# Antibody substitutions against bacterial NPr

A phenylalanine in a loop, just past a helix rich in charged side chains, is the most distinctive residue of this site on the bacterial phosphocarrier protein NPr. The binder was an antibody Fv, with its heavy chain (HC) and light chain (LC) each numbered sequentially. Residues without a chain label belong to the target.

Target: MTKCTLKIVNEKGLHARASAKLVEVVEAFDAQAEVAKDGMSASGDSIMGLLMLAASKGTFIDVETSGPDAEALAEALTALVADKFGEGA

Starting design: VH: DVQLKQSGSSLVQPSQSLSVTCTVSGFSLTRYGVHWVRQSPGKGLEWLGVIKKKGNTKYNAAFISRLSITKDNSKSQVFFKMNSLQARDTAIYYCARGEIGPFSFNIMDYWGQGTSVTVSS VL: DIQVTQTPSSLSASLGGKVTITCKTSQDVYNDLAWYQHKPGKGPRLLIHYASTLQPGIPSRFSGSGSGRDYSFSISNLEPEDIATYYCLQTDPTRTFGGGTKLEIK

A model of the two together, with the target as the first chain:
């Protein structure tokens, strides 16, 4: 089990495309992710759950990963968020 | 060493089905997806589909009605079937391992040797 | 669906020279674009992923750049082994290869 806190830095935040990208990354690993913000949580494999977190630019999400690839998934999600989900802005 | 070995070349009559087996070693089908791509003489490379590590599939929309990808994790085998072949389906068919990583999933890092398929006219 | 237009369809260049190949997409693909080398009788070889990230073991004379809808791939210091057909691949949300560029060295 691996825990990290990630700052949202892309302009659109955890919107539909970014949420879909996060889910695809989670599904690429033999691991699970739980994503939390402000007392709400969502599975890292649920686009709708992630959208409901309403994580905008400048806010933080708490990520907990578990399973055989838990550490690799946490590193991958850290890199994805830091790269603004590939959005340039 | 990562390897993908494909069943041999085929001559197929029009309207019949193609079946290709991709046997993998050096990695587990429970951790990696396998993609299928073909190279036809005037068109270059075309992505056909993928079977993901959990067994779910995604297909190129142009082929979805006649394409089926399945696997047997315990035998390290992926099975590609395409129905209703025509002359335009003459190509070299490849299986390839899907990379894992936040910026590299859905790319293909190791490829099989290819299976040459000729559809008689 | 996403269209990928790769140019040129063929080119010829001198040993030691530099070539540039471009791929344009019909919509933003957010750096989800890879470059492959394909030689007859072999499976394609992945050179670059995520627009500009060089694969381990690939020489630094291969490079990629671009963003949005416009991506470029370059080979500097051309060597005889670079004779091949090169393809871009748009990797997300769909998987679409460019039409290919056949490189010859004169």
């Amino acid at each position: 089990m691996t825990k990290c806190t990630l700052k949202i830095v892309n302009e659109k935040g955890l919107h539909a495309r970014a949420s879909a990208k996060l889910v695809e990354v989670v599904e690429a690993f033999d691991a699970q992710a739980e994503v939390a913000k402000d007392g709400m949580s969502a599975s890292g494999d649920s686009i709708m759950g992630l959208l409901m977190l309403a994580a905008s630019k400048g806010t933080f999400i708490d990520v907990e990963t578990s399973g055989p690839d838990a550490e690799a998934l946490a590193e991958a999600l850290t890199a994805l968020v830091a790269d603004k989900f590939g959005e340039g802005a | 060493d990562v390897q993908l070995k494909q069943s041999g070349s085929s001559l197929v009559q029009p309207s019949q089905s193609l079946s290709v087996t991709c046997t993998v070693s050096g990695f587990s089908l429970t951790r990696y997806g396998v993609h299928w791509v073909r190279q036809s003489p005037g068109k270059g490379l075309e992505w056909l589909g993928v079977i993901k590590k959990k067994g779910n599939t995604k297909y190129n929309a142009a082929f979805i009605s006649r394409l089926s990808i399945t696997k047997d994790n315990s035998k390290s085998q992926v099975f590609f079937k395409m129905n209703s072949l025509q002359a335009r389906d003459t190509a070299i068919y490849y299986c390839a391992r899907g990379e894992i990583g936040p910026f590299s999933f859905n790319i293909m890092d190791y490829w099989g040797q290819g299976t040459s398929v000729t559809v008689s006219s | 669906d996403i269209q990928v237009t790769q140019t040129p369809s063929s080119l010829s260049a001198s040993l030691g020279g530099k070539v540039t190949i471009t791929c344009k997409t019909s919509q933003d693909v957010y750096n989800d674009l890879a470059w492959y080398q394909h030689k007859p009788g072999k499976g394609p070889r992945l050179l670059i992923h995520y627009a500009s990230t060089l694969q381990p073991g690939i020489p630094s004379r291969f490079s990629g750049s671009g963003s949005g809808r416009d991506y470029s791939f370059s080979i500097s210091n051309l060597e005889p082994e670079d004779i091949a057909t090169y393809y871009c691949l748009q990797t997300d949300p769909t998987r679409t290869f460019g039409g290919g560029t056949k490189l010859e060295i004169k």

All structures and outcomes here were computed, and none was measured in an assay.

At the start, HC K53 lay against A28 and F29, HC R31 paired with D69, and HC F105 rested on the helix from K21 to A28. LC D32 and LC D92 both formed salt bridges with K21. Each variant was made from, and compared with, the best design so far.

## LC P93→L

Predicted binding was improved by LC P93→L. The proline in CDR-L3 had made no lasting contact, whereas leucine packed against A20 and K21, probably covering the nonpolar parts of both. Elsewhere, HC K52 gained a salt bridge with E27, HC I100 reached F29, and LC D92 no longer crowded the like-charged E24. The leucine was carried forward.

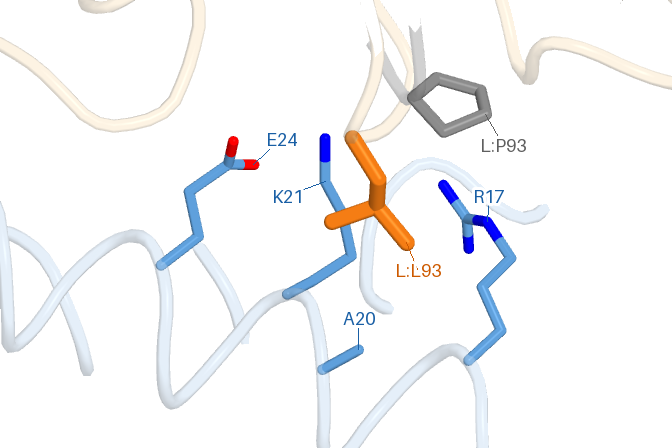
LC P93→L near R17, A20, K21 and E24, with the old side chain gray, the new one orange and target residues blue. Here and below, any dashes link polar atoms that lie close in one sampled model; a bond that most other predictions lack is treated as absent in the text.

## HC I100→L / LC L93→W

HC I100→L / LC L93→W came out far behind in the prediction. The original side chains had touched F29 and the A20–K21 patch, respectively. The variant could not be placed reliably on the target, and this pair alone could not show which substitution was responsible.

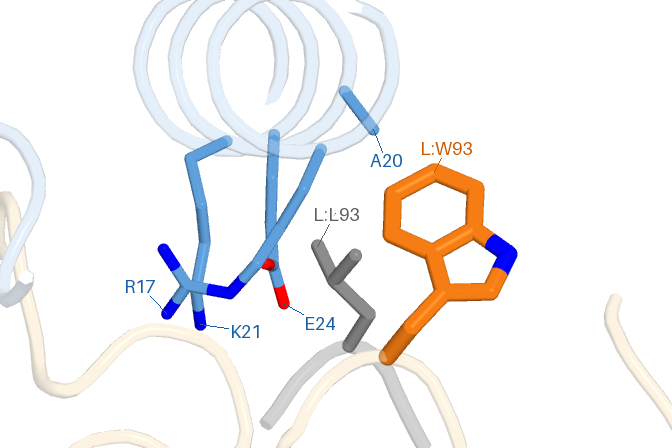
LC L93→W near R17, A20, K21 and E24.

## HC K58→R / LC Y50→F

With HC K58→R / LC Y50→F, predicted binding was essentially unchanged. The CDR-H2 salt bridge moved from E24 to E27, while removing the CDR-L2 hydroxyl cost a hydrogen bond to D83. Either both changes mattered little or they offset each other. Neither was kept.

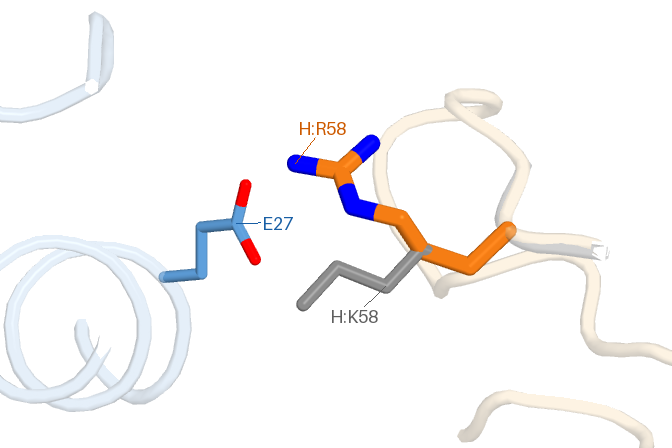
HC K58→R near E27, with the old binder laid onto the new pose.

## LC L93→W

On its own, LC L93→W was strongly disfavored by the calculation. Leucine's packing on A20 and K21 gave way to an uncertain binding mode. Tryptophan was thus enough to cause a large predicted loss, perhaps because its rigid double ring was too bulky against the helix.

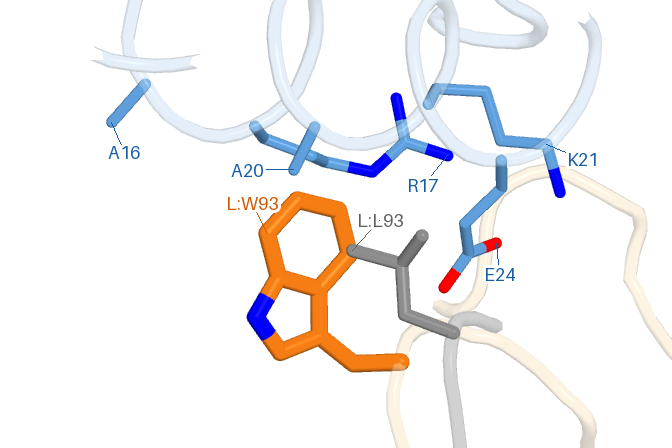
LC L93→W near A16, R17, A20, K21 and E24.

## HC R31→K / LC D92→Q

A large predicted loss followed HC R31→K / LC D92→Q. The arginine had paired with D69, and the aspartate with R17 and K21. Lysine retains a positive charge whereas glutamine removes a negative one, but no dependable pose emerged to show their separate effects.

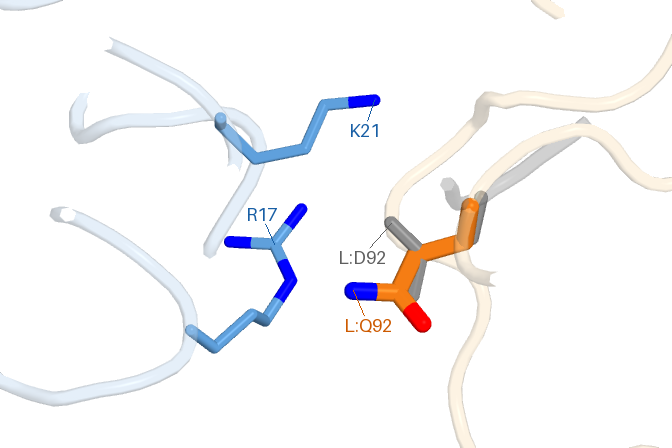
LC D92→Q near R17 and K21.

## LC Y30→W / LC L93→F

LC Y30→W / LC L93→F reduced predicted binding. The CDR-L1 tyrosine had lain against R17, G86 and E87, and the leucine against A20 and K21. Both replacements added bulk, which may have crowded the interface, though the unsettled model could not single out either.

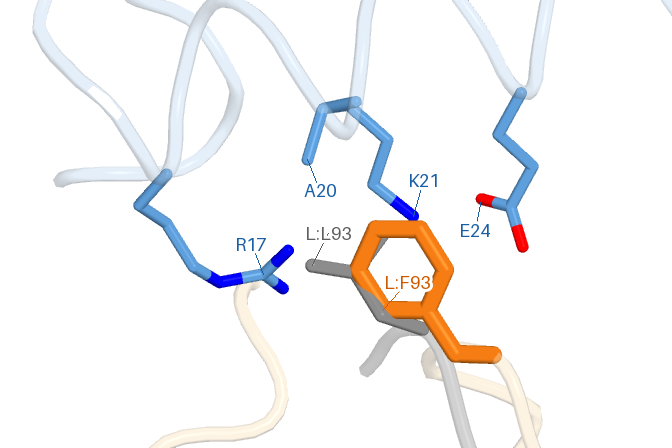
LC L93→F near R17, A20, K21 and E24.

## LC L93→Q

The calculation disfavored LC L93→Q, and no trustworthy arrangement replaced the contacts with A20 and K21. Glutamine is close to leucine in size but ends in a polar amide. Together with the tryptophan result, this suggested a need for both modest size and nonpolar character.

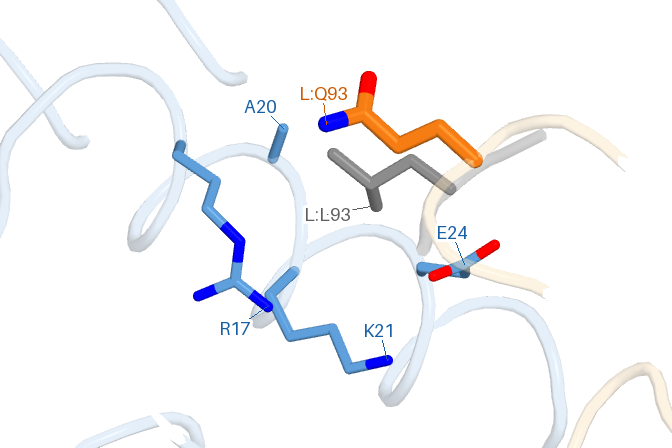
LC L93→Q near R17, A20, K21 and E24.

## LC Y30→G

LC Y30→G left predicted binding about level. The ring's packing on R17, G86 and E87 shrank to a glancing contact with G86. Meanwhile HC R31 gained a salt bridge with D30, and HC K53 rearranged its backbone hydrogen bonds. The ring may have contributed little, or these shifts compensated. Tyrosine was retained.

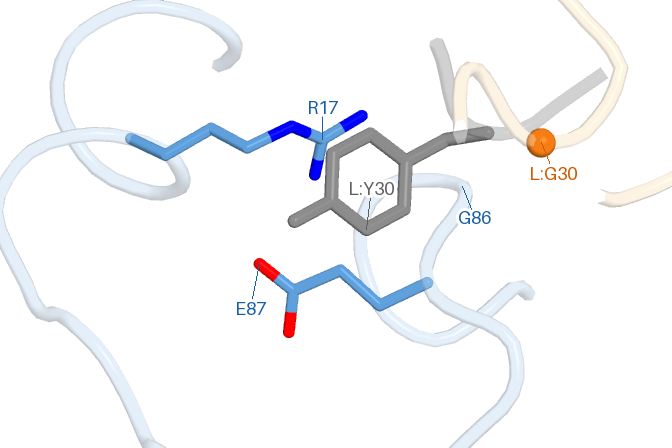
LC Y30→G near R17, G86 and E87.

## LC D92→Q

Alone, LC D92→Q came out behind in the prediction. Aspartate had formed salt bridges with R17 and K21, which a neutral amide cannot do, and the variant's placement was uncertain. Negative charge therefore seemed useful here, although the predicted loss was smaller than when HC R31→K accompanied it.

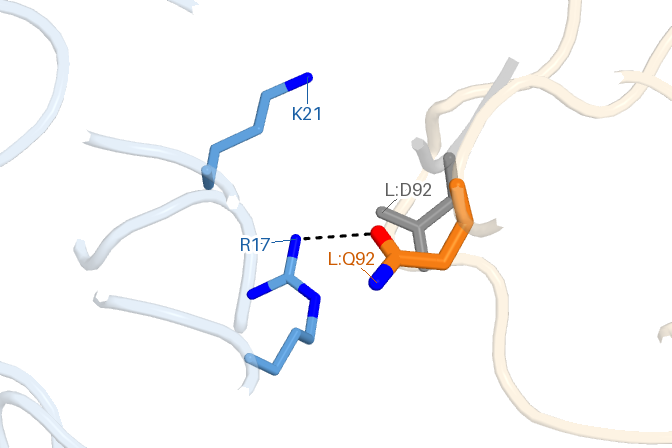
LC D92→Q near R17 and K21.

## HC N56→K

HC N56→K brought no clear change in predicted binding. Asparagine in CDR-H2 had only grazed E27; lysine formed a salt bridge with it, while HC I100 lost contact with F29. Since HC K52 already paired with E27, another positive charge may have added little. It was not adopted.

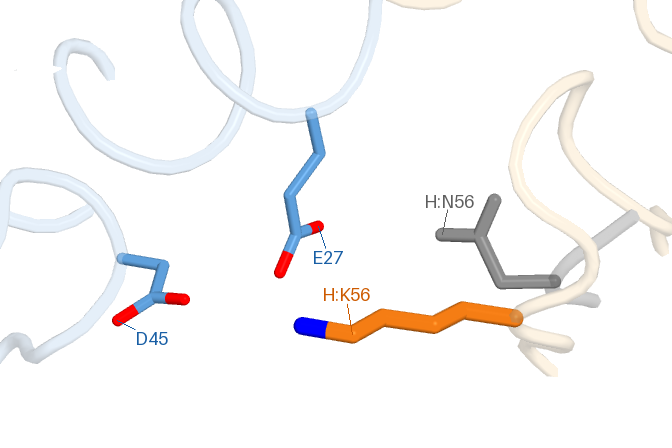
HC N56→K near E27 and D45.

## HC N106→Y

The prediction rated HC N106→Y about equal to the best design so far. In CDR-H3, a hydrogen bond to E24 became ring packing on that residue, and LC D92 lost its salt bridge with K21. The exchange apparently balanced out, and asparagine stayed.

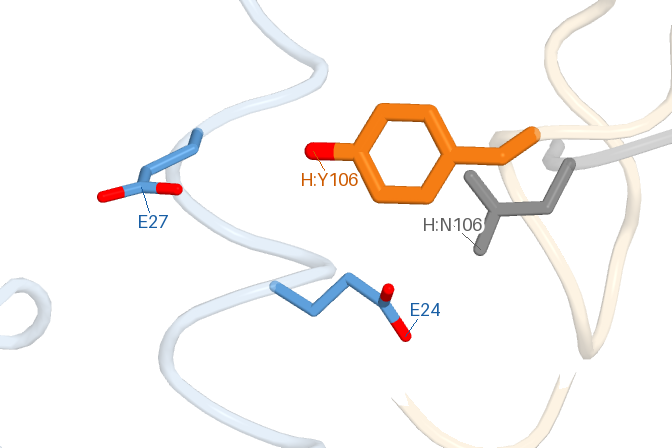
HC N106→Y near E24 and E27.

## HC R31→K / HC F103→L

HC R31→K / HC F103→L came out ahead in the prediction. The CDR-H1 residue lost its salt bridge with D69, and the smaller CDR-H3 residue kept D83 but let go of A79. HC I100 gained packing on A28 as HC F105 lost it. These contacts did not readily explain the predicted gain, and neither substitution could be credited alone. Both were carried forward.

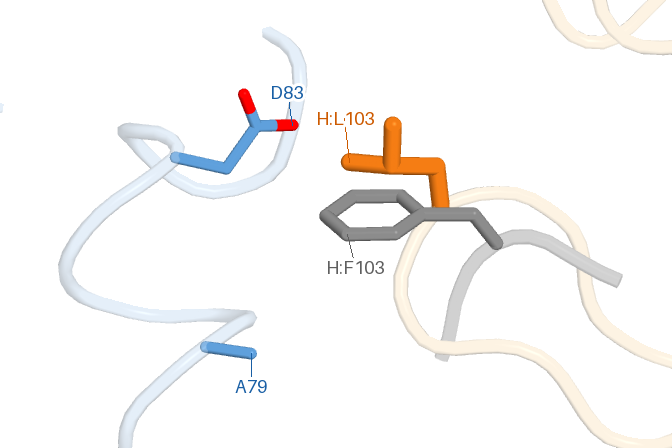
HC F103→L near A79 and D83.

## HC N56→K / LC Y30→K

Predicted binding was sharply reduced by HC N56→K / LC Y30→K. The asparagine had brushed E27 and the tyrosine had covered R17, G86 and E87; the variant had no convincing pose. Because HC N56→K had been neutral in an earlier design, suspicion fell on a lysine placed near the positive R17, though that substitution was never isolated.

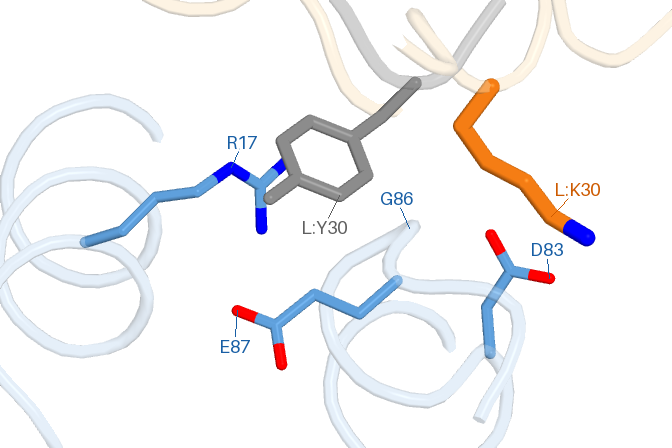
LC Y30→K near R17, D83, G86 and E87.

## HC K53→V

HC K53→V gave a large predicted gain. Lysine in CDR-H2 had packed on A28 and F29 and paired with D69. Valine kept the packing, and HC K31 took over the salt bridge. A compact hydrocarbon plausibly suited this nonpolar patch better than a flexible, charged chain, while D69 still had a partner. This became the best design so far.

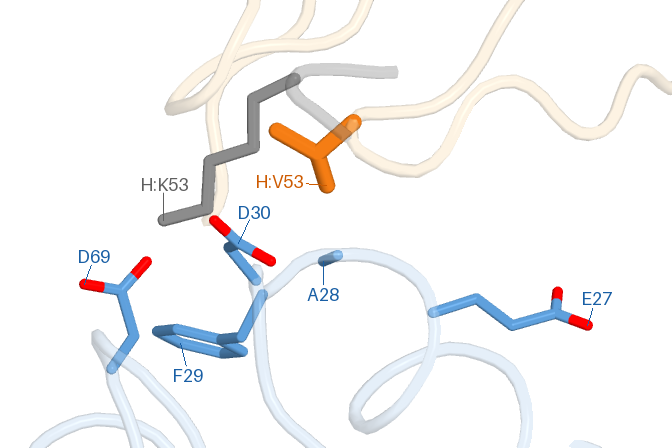
HC K53→V near E27, A28, F29, D30 and D69.

## HC I100→V

After HC I100→V, predicted binding held steady. Valine, one carbon shorter, still touched F29 but no longer reached A28, suggesting that this extra contact from CDR-H3 mattered little. Isoleucine remained.

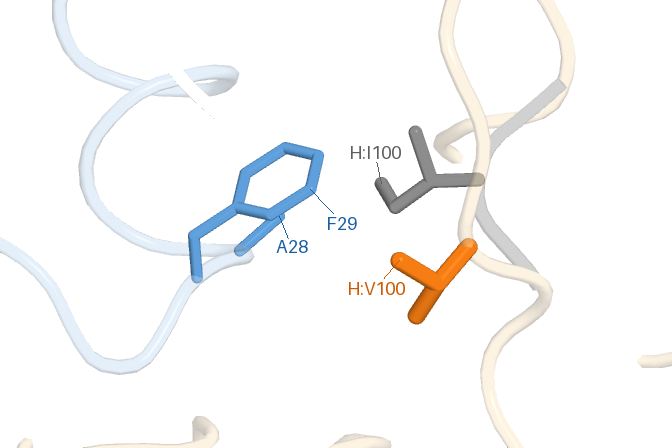
HC I100→V near A28 and F29.

## LC D32→Y

LC D32→Y produced a predicted loss. The CDR-L1 salt bridge with K21 was replaced by ring packing on K21 and G86, while contact with E24 passed from LC L93 to HC F105. Covering the lysine was apparently a poor exchange for balancing its charge.

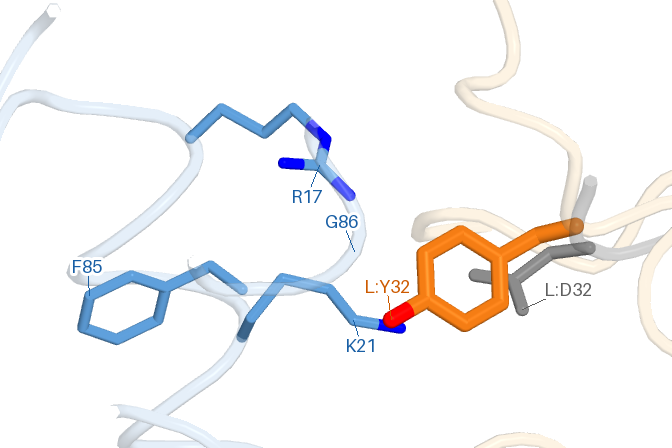
LC D32→Y near R17, K21, F85 and G86.

## HC L103→A

The calculation was indifferent to HC L103→A. Leucine by then only skimmed D83, and alanine made similarly faint contact with K21 and D83, while HC I100 slipped off F29. The position seemed to carry little of the interface, and leucine was left in place.

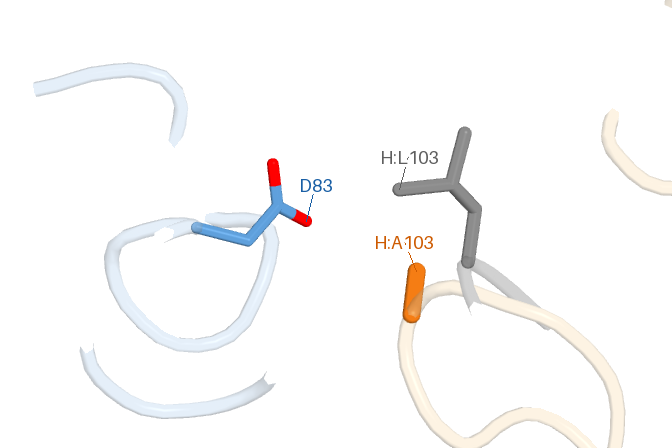
HC L103→A near D83.

## LC L93→I

Predicted binding was effectively unchanged with LC L93→I. Isoleucine preserved the packing on A20 and K21 but lost leucine's contact with E24. This fitted a preference for a medium aliphatic side chain, with either branching pattern tolerated. Leucine was kept.

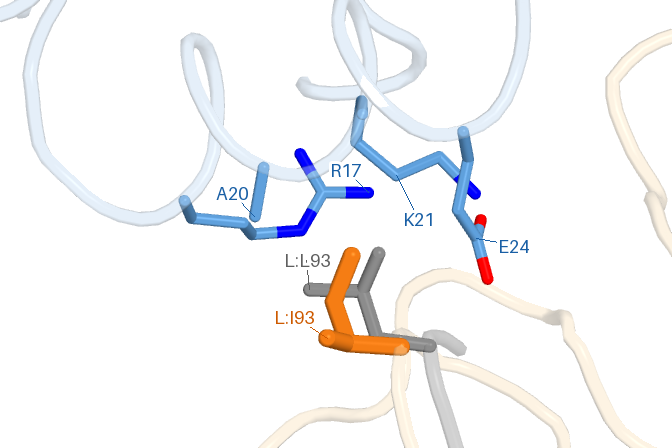
LC L93→I near R17, A20, K21 and E24.

## The final design and what NPr favors

The best design overall carried HC R31→K / HC K53→V / HC F103→L / LC P93→L. It came out far ahead of the start in predicted binding, with a confidently modelled interface.

Final design: VH: DVQLKQSGSSLVQPSQSLSVTCTVSGFSLTKYGVHWVRQSPGKGLEWLGVIKVKGNTKYNAAFISRLSITKDNSKSQVFFKMNSLQARDTAIYYCARGEIGPLSFNIMDYWGQGTSVTVSS VL: DIQVTQTPSSLSASLGGKVTITCKTSQDVYNDLAWYQHKPGKGPRLLIHYASTLQPGIPSRFSGSGSGRDYSFSISNLEPEDIATYYCLQTDLTRTFGGGTKLEIK

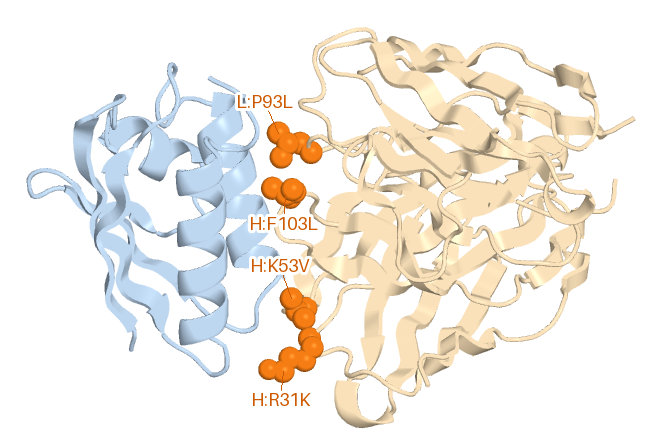
The final complex, with the target pale blue, the binder pale orange and side chains that differ from the start as orange spheres.

The predictions favor compact aliphatic side chains on two patches: valine at HC 53 against A28 and F29, and leucine or isoleucine at LC 93 against A20 and K21. They also favor aspartates at LC 32 and LC 92, facing K21 and R17. In the final model, HC K31, HC K52 and LC R95 paired with the acidic D69, E27 and E24, respectively, although an extra positive charge at HC 56 brought no predicted gain.

Smaller side chains were tolerated at HC 100, HC 103 and LC 30. The calculations advise against tryptophan or glutamine at LC 93 and against replacing either light-chain aspartate with a neutral residue. Less certainly, because they appeared only in pairs, phenylalanine at LC 93 and tryptophan or lysine at LC 30 are also best avoided.